Nanobody mutations against an Hpt domain-containing protein from Palleronia sediminis

Target sequence: MVWSEGRTGPTTMLIDESRLSTLISDVGADSLGELLDIFERETGQKIASLAACPPERLSAAYHFVKGSAQNLGLAELAALCRQAEHDAARGVIPDAARVRDCFHASFAALRARCD

Starting nanobody, numbered sequentially along the chain: QVQLQESGGGLVQAGGSLRLSCAASGRTGRIGLMGWFRQAPGKEREFVAAILWVFGLTYDADSVKGRFAISRDNAKNTVYLQMNSLKPEDTAVYYCAAAFRFTRGIPISDYDYWGQGTQVTVSS

Co-folded model of the target and the binder:
């Protein structure tokens, strides 16, 4: 793994603590595990399909992942997806591997916080 | 704590369309899952479609895929079932359901709140 100021690594990524706290209050602790499970399954499947996604559908696919990430307070994942959504809308093929790697790191951190 | 009211049912000819509505009232803030089930006479109540509130994900039964679509308004109090290309076998009482859960909503046991149902009759 390579790090720099413009290459800040996953361990310095910020979960939006205010968004996460609001989500936990709204959902309730009893339902949080179900929410995380369905997020991992559905968003993970969407991310896994990005490499095969037709270019004309890429912007919408990244829009979906962005919204899901925002709902869980995964700020870095949401920012990467926002940029990818914008790039895809202009015909630039986004780096799906970077989004996939950020998803796995961000979700692992989130799960550890909630366990 | 949650009351559900269906509307929009009726008699329609085969090939036609209907839109069902389900308005939720009461303590709706924690609803995470809403869905539609249907029950034809002499049959078990079966899953039709569901929507997961937080992510806007939808799930449809294979028998209605491509013909029915579940959706919601942005106020989070009403879900819709758009039914197109209706067939006589779609004739049933349609029930709206809700839960404080985050699942795909396919098993009937996932739901805690039920409406009284609205009749849809599709004639040939």
């Amino acid at each position: 793994m390579v790090w720099s100021e413009g290459r800040t690594g996953p361990t310095t990524m910020l979960i939006d603590e205010s968004r996460l706290s609001t989500l936990i209050s709204d959902v309730g602790a009893d339902s949080l595990g179900e929410l995380l499970d369905i997020f991992e399954r559905e968003t993970g499947q969407k991310i896994a399909s990005l490499a095969a996604c037709p270019p004309e559908r890429l912007s919408a696919a990244y829009h979906f992942v962005k919204g899901s990430a925002q709902n869980l307070g995964l700020a870095e994942l949401a920012a990467l997806c926002r940029q990818a959504e914008h790039d895809a809308a202009r015909g630039v093929i986004p780096d799906a591997a970077r989004v996939r790697d950020c998803f796995h790191a961000s979700f692992a951190a989130l799960r550890a916080r909630c366990d | 704590q949650v009351q559900l009211q269906e509307s929009g049912g009726g008699l329609v000819q085969a090939g036609g369309s209907l839109r069902l509505s389900c308005a939720a009232s009461g303590r709706t803030g924690r609803i995470g899952l809403m869905g539609w089930f249907r029950q034809a006479p002499g049959k078990e109540r079966e899953f039709v479609a569901a929507i997961l509130w937080v992510f806007g994900l939808t799930y449809d039964a294979d028998s209605v895929k491509g013909r029915f679509a579940i959706s919601r308004d942005n106020a989070k109090n009403t879900v819709y079932l758009q039914m197109n290309s209706l067939k006589p076998e779609d004739t049933a009482v349609y029930y709206c359901a809700a839960a404080f859960r985050f699942t795909r909503g396919i098993p009937i046991s996932d739901y805690d709140y039920w409406g009284q149902g609205t009749q849809v009759t599709v004639s040939s």

All structures and binding effects here come from computation, not measurement.

Step 1. L57R changes a residue in the nanobody's CDR2 loop, where Leu57 rests against target Glu42 and Phe64. The takeaway is that predicted binding improves. Arg57 forms a salt bridge with target Glu42, hydrogen-bonds to Ser68 and lies against Phe39 and Phe64. Nearby contacts shift, and binder Val54 loses its backbone hydrogen bond to target Asn71. Arginine probably suits this mixed patch by offering both a hydrocarbon stem and a charged tip. This variant becomes the template for further mutation.

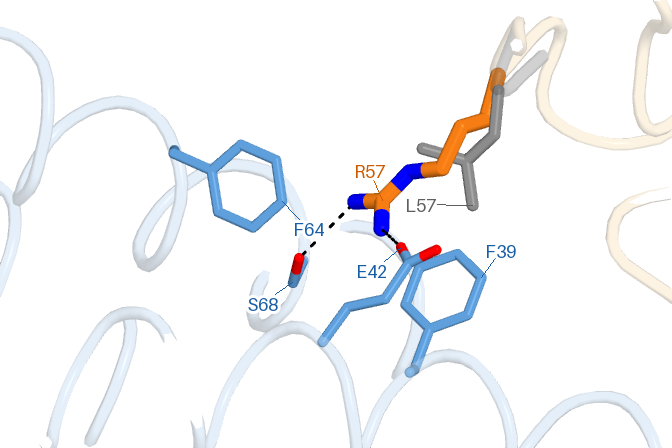
L57R beside target Phe39, Glu42, Phe64 and Ser68, with the old side chain in gray, the new one in orange and target residues in blue. Here and below, any dashes link polar atoms that lie close in one sampled model; the discussion ignores those that don't recur across predictions.

Step 2. V54I enlarges a CDR2 side chain that sits against target Val27. The variant's modelled grip is far looser than the template's. Ile54 only grazes target Asp26 and Val27, suggesting that the extra carbon spoils a close fit. Val54 stays.

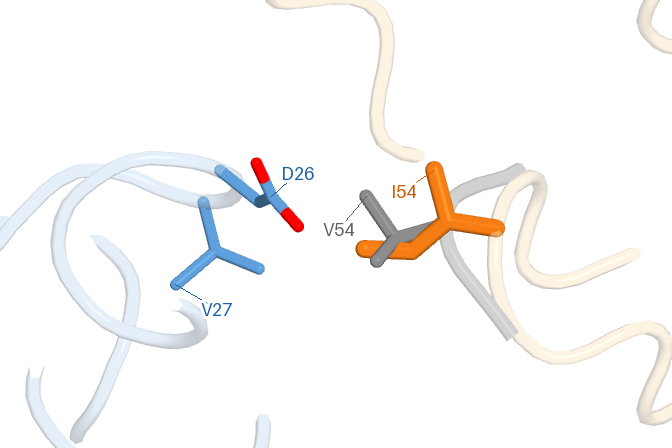
V54I with target Asp26 and Val27.

Step 3. F55L replaces the CDR2 ring that contacts target Leu23, Leu35, Phe39 and Asn71. With F55L in place, the nanobody is expected to bind much worse. Leu55 reaches target Leu35, Phe39 and Leu72, and its backbone hydrogen-bonds to Asn71. However, binder Arg57 loses target Phe39, and binder Val54 trades target Val27 for Leu23 and Asn71. The smaller side chain may fit poorly alongside Arg57, though the contacts do not explain so large a drop. The template is unchanged.

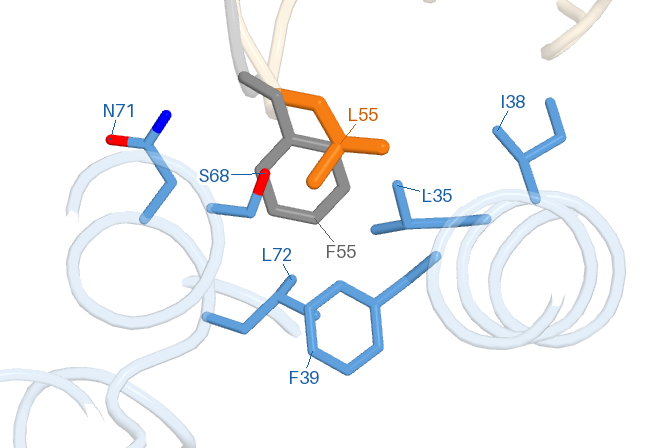
F55L among target Leu35, Ile38, Phe39, Ser68, Asn71 and Leu72.

Step 4. R57K+Y59G+R101L alters both of the binder's polar links to target Glu42, from Arg57 and Tyr59, plus a CDR3 arginine that brushes target Glu34. Here, predicted binding deteriorates sharply. No reliable bound arrangement emerges. Weakened support around Glu42 is a plausible cause, but the mutations cannot be judged separately. All are dropped.

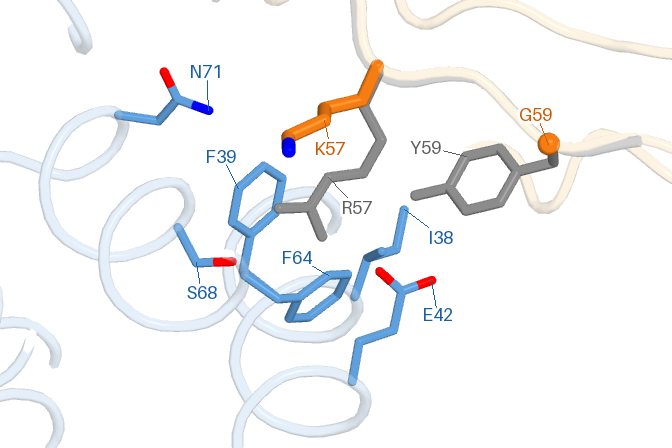
R57K and Y59G near target Phe39, Glu42, Phe64 and Ser68.

Step 5. F55P+R57P+Y59L changes the CDR2 residues that cover target Leu23, Leu35 and Phe39 and bond to Glu42 and Ser68. The computed hold on the target is much weaker than before, and the variant has no dependable placement. Prolines restrict the backbone and none of the new side chains can hydrogen-bond, so both loop shape and polar pairing may suffer. The set is discarded.

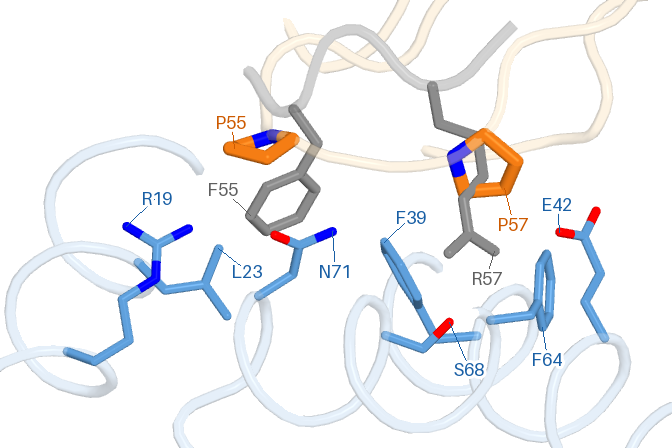
F55P and R57P near target Leu23, Phe39, Glu42, Phe64 and Asn71.

Step 6. F102S removes a CDR3 ring that lies across target Val27, Ser31 and Leu35, with its backbone hydrogen-bonded to Glu34. With serine here, the nanobody is predicted to bind far worse. Its position on the target becomes uncertain. A small polar group cannot cover the same nonpolar surface, so Phe102 is probably an anchor. It is retained.

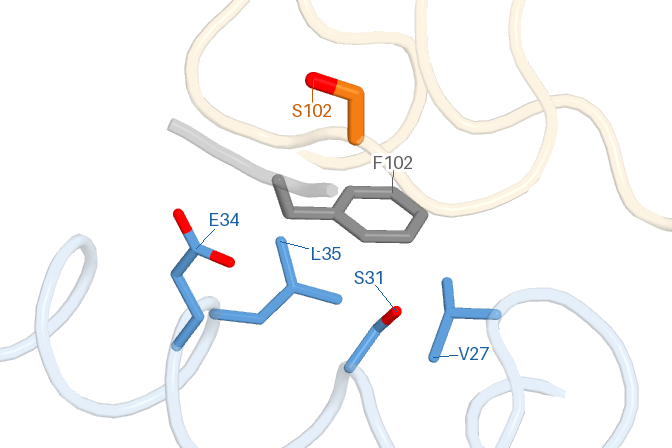
F102S facing target Val27, Ser31, Glu34 and Leu35.

Step 7. R57Y+R101Y+F102L replaces the binder's salt bridge partner for target Glu42, its light contact with Glu34 and its ring over Val27 and Leu35. The upshot is a steep fall in predicted binding, with no trustworthy complex to inspect. Losing a charge pair and an aromatic anchor together could account for it, although no mutation is isolated. The template stands.

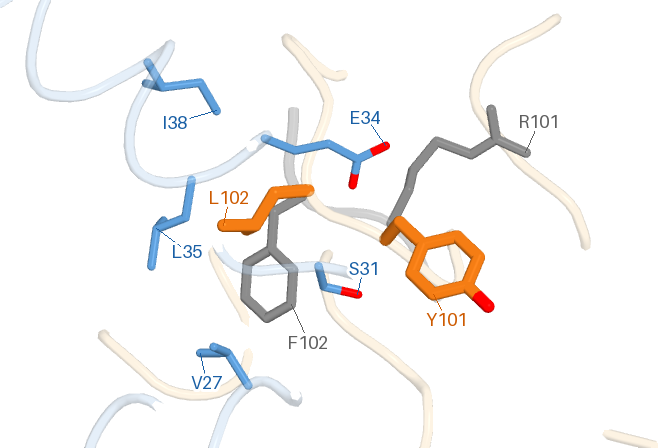
F102L and R101Y near target Val27, Ser31, Glu34, Leu35 and Ile38.

Step 8. G29Q adds a side chain in CDR1, where Gly29 has no lasting contact with the target. The modelled grip is far looser than the template's, and the variant cannot be placed with confidence. Contacts offer no explanation, so any effect is presumably indirect, perhaps through loop shape. The template keeps Gly29 at this step.

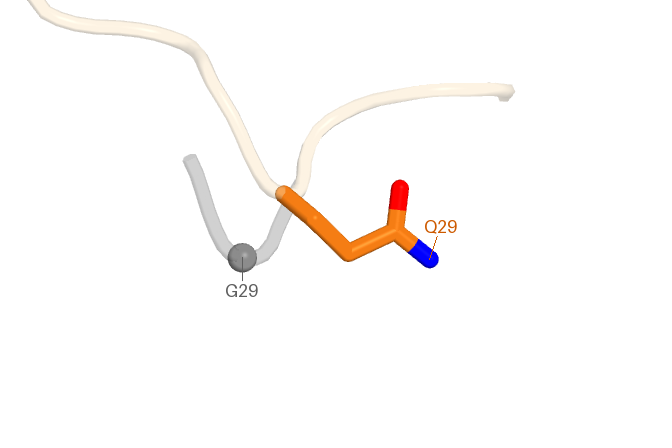
G29Q, with no target residue near enough to draw.

Step 9. F55P+R57F+T103N changes the ring against target Leu35 and Phe39, the arginine paired with Glu42, and a CDR3 threonine that skims Ile38. With these in place, expected binding is much poorer. Pro55 contacts only target Asn71, Phe57 leans on Ile38, Glu42 and Phe64, and Asn103 still skims Ile38. Binder Val54 also loses target Val27. The new ring probably cannot make up for the vacated hydrophobic patch and missing salt bridge. Nothing is carried forward.

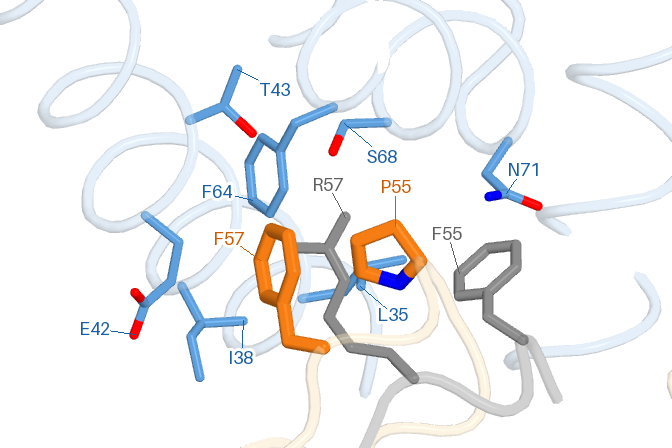
R57F and F55P near target Leu35, Ile38, Glu42, Phe64 and Asn71.

Step 10. F55Y adds a hydroxyl to the ring that meets target Leu23, Leu35, Phe39 and Asn71. The result is that predicted binding deteriorates greatly. No convincing bound position is found. The hydroxyl may be too bulky or too polar for this largely hydrophobic site, so aromatic character alone seems insufficient. The mutation is set aside.

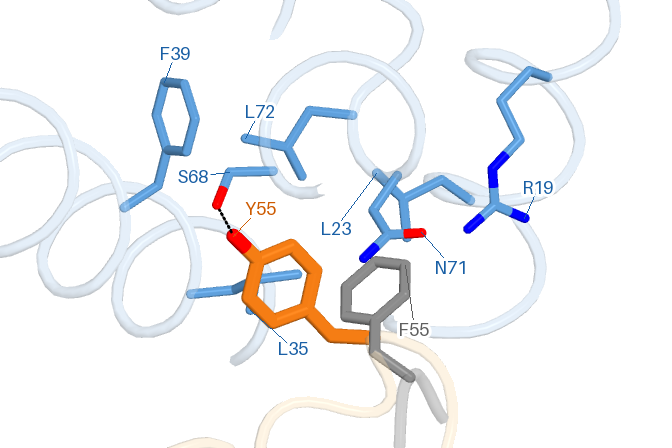
F55Y among target Leu23, Leu35, Phe39, Asn71 and Leu72.

Step 11. F55S puts a small polar residue in place of that same ring, next to target Leu23, Leu35 and Phe39. The computed grip is far weaker than the template's, and the docking is again unresolved. Serine probably leaves the nonpolar patch uncovered. Phe55 remains in the template.

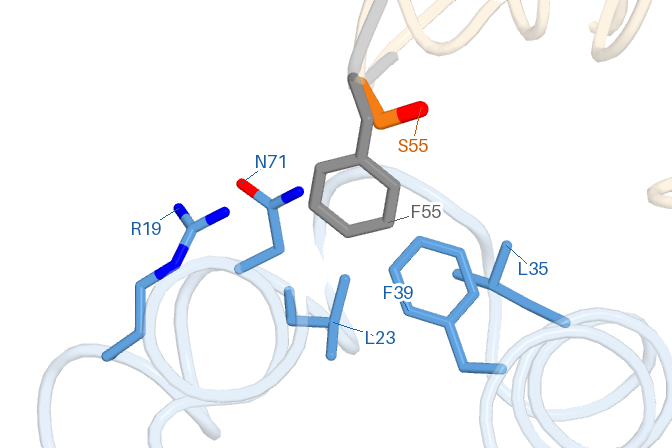
F55S near target Leu23, Leu35, Phe39 and Asn71.

Step 12. L52F+R57G+R104P changes a CDR2 leucine on target Ile38, the arginine bridging to Glu42, and a CDR3 arginine close to the like charge of target Arg41. With this set, the nanobody is predicted to bind much worse. The complex is too uncertain to read. Any relief of charge repulsion may be outweighed by crowding, altered backbone flexibility or the lost salt bridge. The template is kept.

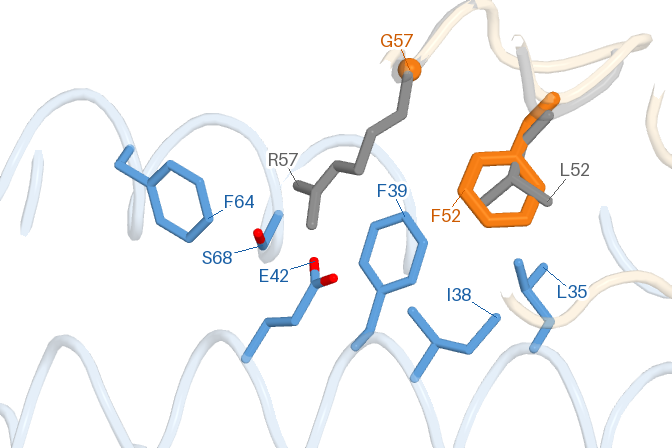
R57G and L52F near target Ile38, Phe39, Glu42 and Phe64.

Step 13. Y59F removes only the hydroxyl from a CDR2 tyrosine that touches and hydrogen-bonds to target Glu42. The takeaway is a large loss of predicted binding, with no well-defined placement. Because the ring is preserved, the hydrogen bond to the carboxylate is the likely missing piece. Tyr59 stays.

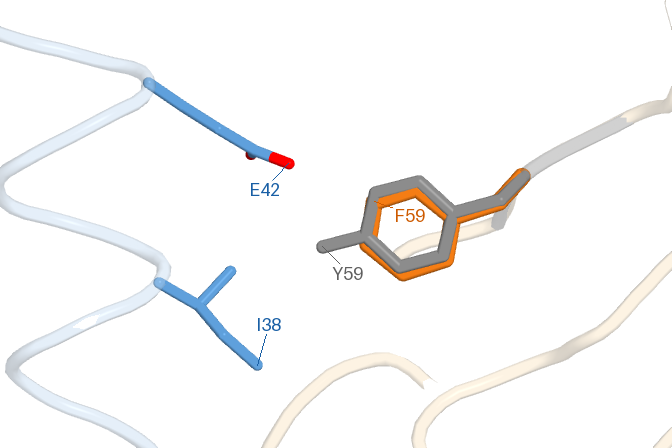
Y59F beside target Ile38 and Glu42.

Step 14. R57T shortens the side chain that bonds to target Glu42 and Ser68 and lies against Phe39 and Phe64. The variant's modelled hold is looser than before. Thr57 makes only faint contact with target Glu42 and Phe64, while binder Val54 regains its backbone hydrogen bond to target Asn71. Threonine's hydroxyl apparently cannot reach far enough to bond with Glu42. The template retains Arg57.

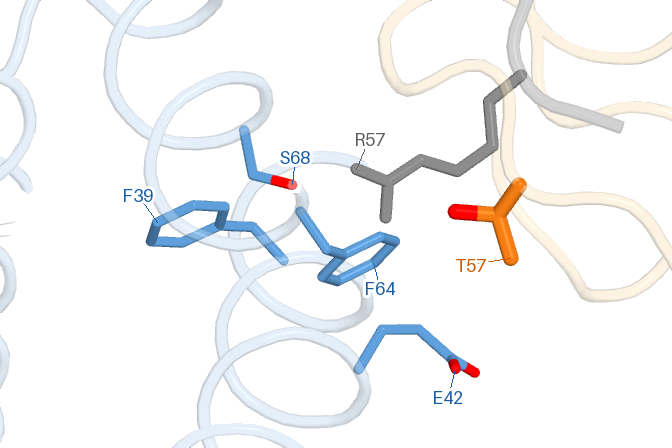
R57T with target Phe39, Glu42, Phe64 and Ser68.

Step 15. G29Q+F55L+R57N changes the contact-free CDR1 glycine, the ring against target Leu23, Leu35, Phe39 and Asn71, and the arginine paired with Glu42. With these in place, the nanobody is expected to bind better. Leu55 nestles among target Leu35, Ile38, Phe39, Ser68 and Leu72. Asn57 hydrogen-bonds to target Glu42 and touches Phe64, while Gln29 grazes target Asp26. Binder Val54 exchanges target Val27 for Leu23 and a backbone hydrogen bond to Asn71, and binder Arg104 no longer sits close to target Arg41. G29Q and F55L each fared far worse alone, so context matters. Perhaps the compact Asn57 lets Leu55 settle while still engaging Glu42, but R57N is not tested by itself. The combination becomes the template.

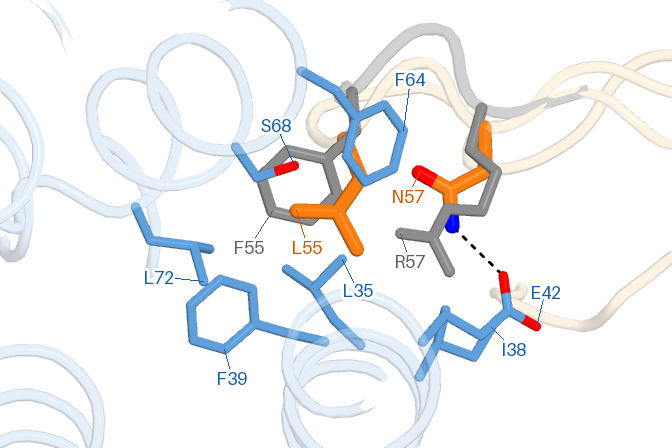
F55L and R57N among target Leu35, Ile38, Phe39, Glu42, Phe64 and Leu72.

Step 16. G56S changes the CDR2 glycine between binder Leu55 and Asn57, which makes no persistent target contact. Here, predicted binding improves. Ser56 makes no persistent contact either, so the interface does not explain the gain. Serine may steady the loop by limiting backbone freedom. G56S joins the template.

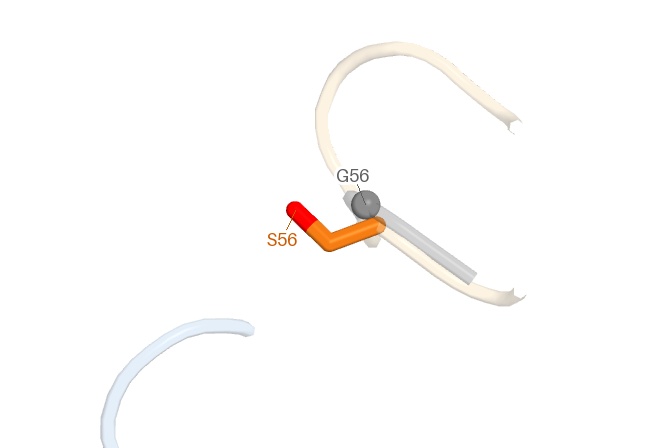
G56S, with no target residue near enough to draw.

Step 17. L52S replaces the CDR2 leucine resting on target Ile38. The computed grip is much looser than the template's. Ser52 has no stable contact with the target, and binder Arg30 stops resting on target Val27, although binder Ser56 now meets target Phe64. Losing the hydrophobic cover over Ile38 is the likely cost. Leu52 is retained.

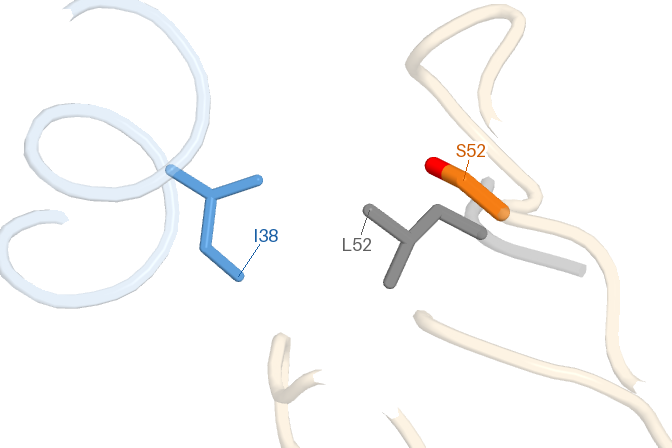
L52S opposite target Ile38.

Step 18. Q29K+L55I+S56Y changes the glutamine grazing target Asp26, the leucine in the patch around Leu35 and Phe39, and the contact-free serine. With this set, the nanobody is predicted to bind about as well as the template. Lys29 lies against target Asp26, and Tyr56 brushes target Phe64 and Asn71. Ile55 keeps target Ile38, Phe39, Ser68 and Leu72 but loses Leu35, and binder Asn57 loses its hydrogen bond to target Glu42. Gains and losses may cancel. The template is unchanged.

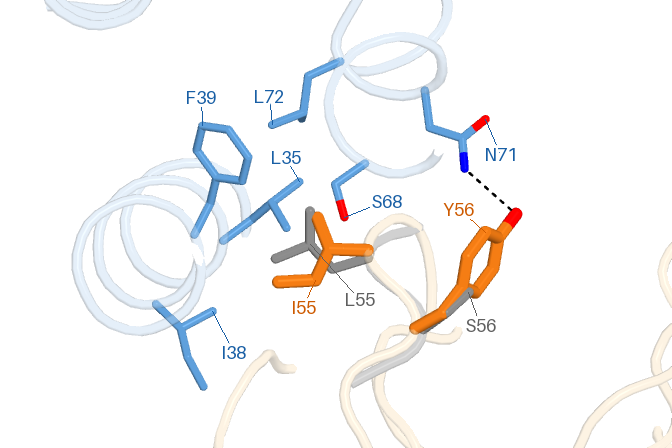
L55I and S56Y near target Leu35, Ile38, Phe39, Ser68, Asn71 and Leu72.

Step 19. L55P+R101M+F102H alters the leucine against target Leu35, Phe39 and Leu72, the arginine now salt-bridged to Glu34, and the ring over Val27 and Leu35. The upshot is that predicted binding deteriorates severely. No credible bound arrangement remains. Disturbing both hydrophobic anchors and a charge pair probably removes too much support, though the share of each is unknown. The mutations are dropped.

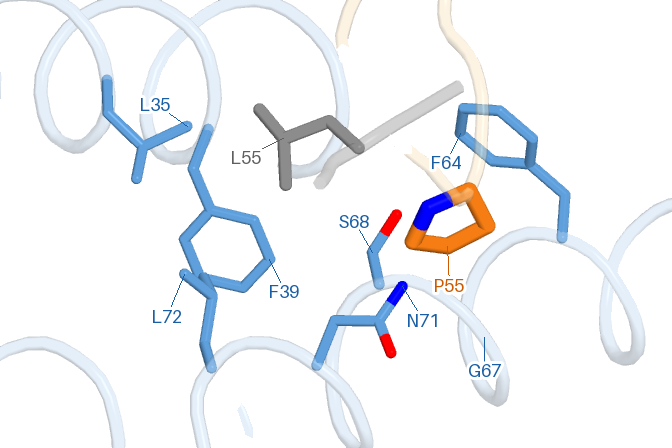
L55P near target Leu35, Phe39, Ser68, Asn71 and Leu72.

The best design overall is the template from step 16, carrying G29Q+F55L+G56S+R57N. Its interface is confidently modelled, and it is predicted to bind far better than the starting nanobody.

Final sequence: QVQLQESGGGLVQAGGSLRLSCAASGRTQRIGLMGWFRQAPGKEREFVAAILWVLSNTYDADSVKGRFAISRDNAKNTVYLQMNSLKPEDTAVYYCAAAFRFTRGIPISDYDYWGQGTQVTVSS

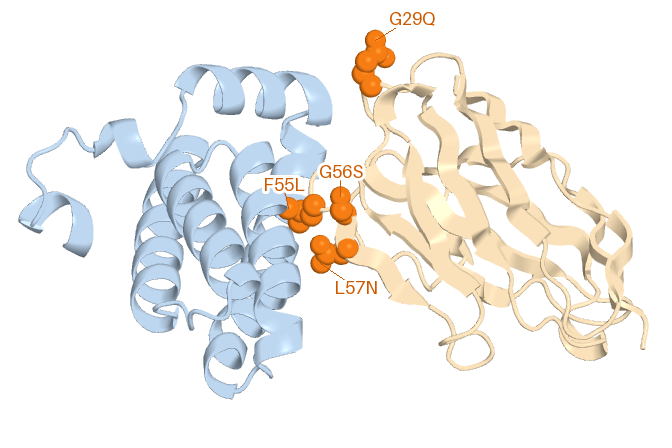
The final complex, with the target in pale blue, the nanobody in pale orange and side chains that differ from the start as orange spheres.

The predictions favor close-fitting hydrophobic side chains on this mostly helical target surface. Binder Leu52 covers target Ile38, binder Val54 meets target Leu23 and Leu35, and binder Phe102 spans target Val27, Ser31, Glu34 and Leu35. Binder position 55 needs a nonpolar side chain for the patch around target Leu35, Phe39 and Leu72. Phenylalanine is preferred in the Arg57 template, leucine works alongside Gln29 and Asn57, and isoleucine is tolerated in one combination.

The predictions also favor polar partners for the target's glutamates. Target Glu42 takes hydrogen bonds from binder Tyr59 and Asn57 and a salt bridge from binder Arg104, while target Glu34 pairs with binder Arg101. Backbone hydrogen bonds from binder Val54, Phe100 and Phe102 reach target Asn71, Ser31 and Glu34, respectively, and binder Arg30 bonds to the backbone of target Val27. Serine is preferred to glycine at binder position 56, despite making no steady contact.

The binder changes to avoid, by these predictions, are serine at 52, 55 or 102, isoleucine at 54, tyrosine at 55, threonine at 57 and loss of the Tyr59 hydroxyl. Every combination that introduces proline also fares poorly. Positions 29, 55 and 57 are best judged together, since mutations disfavored alone can be part of a favored set.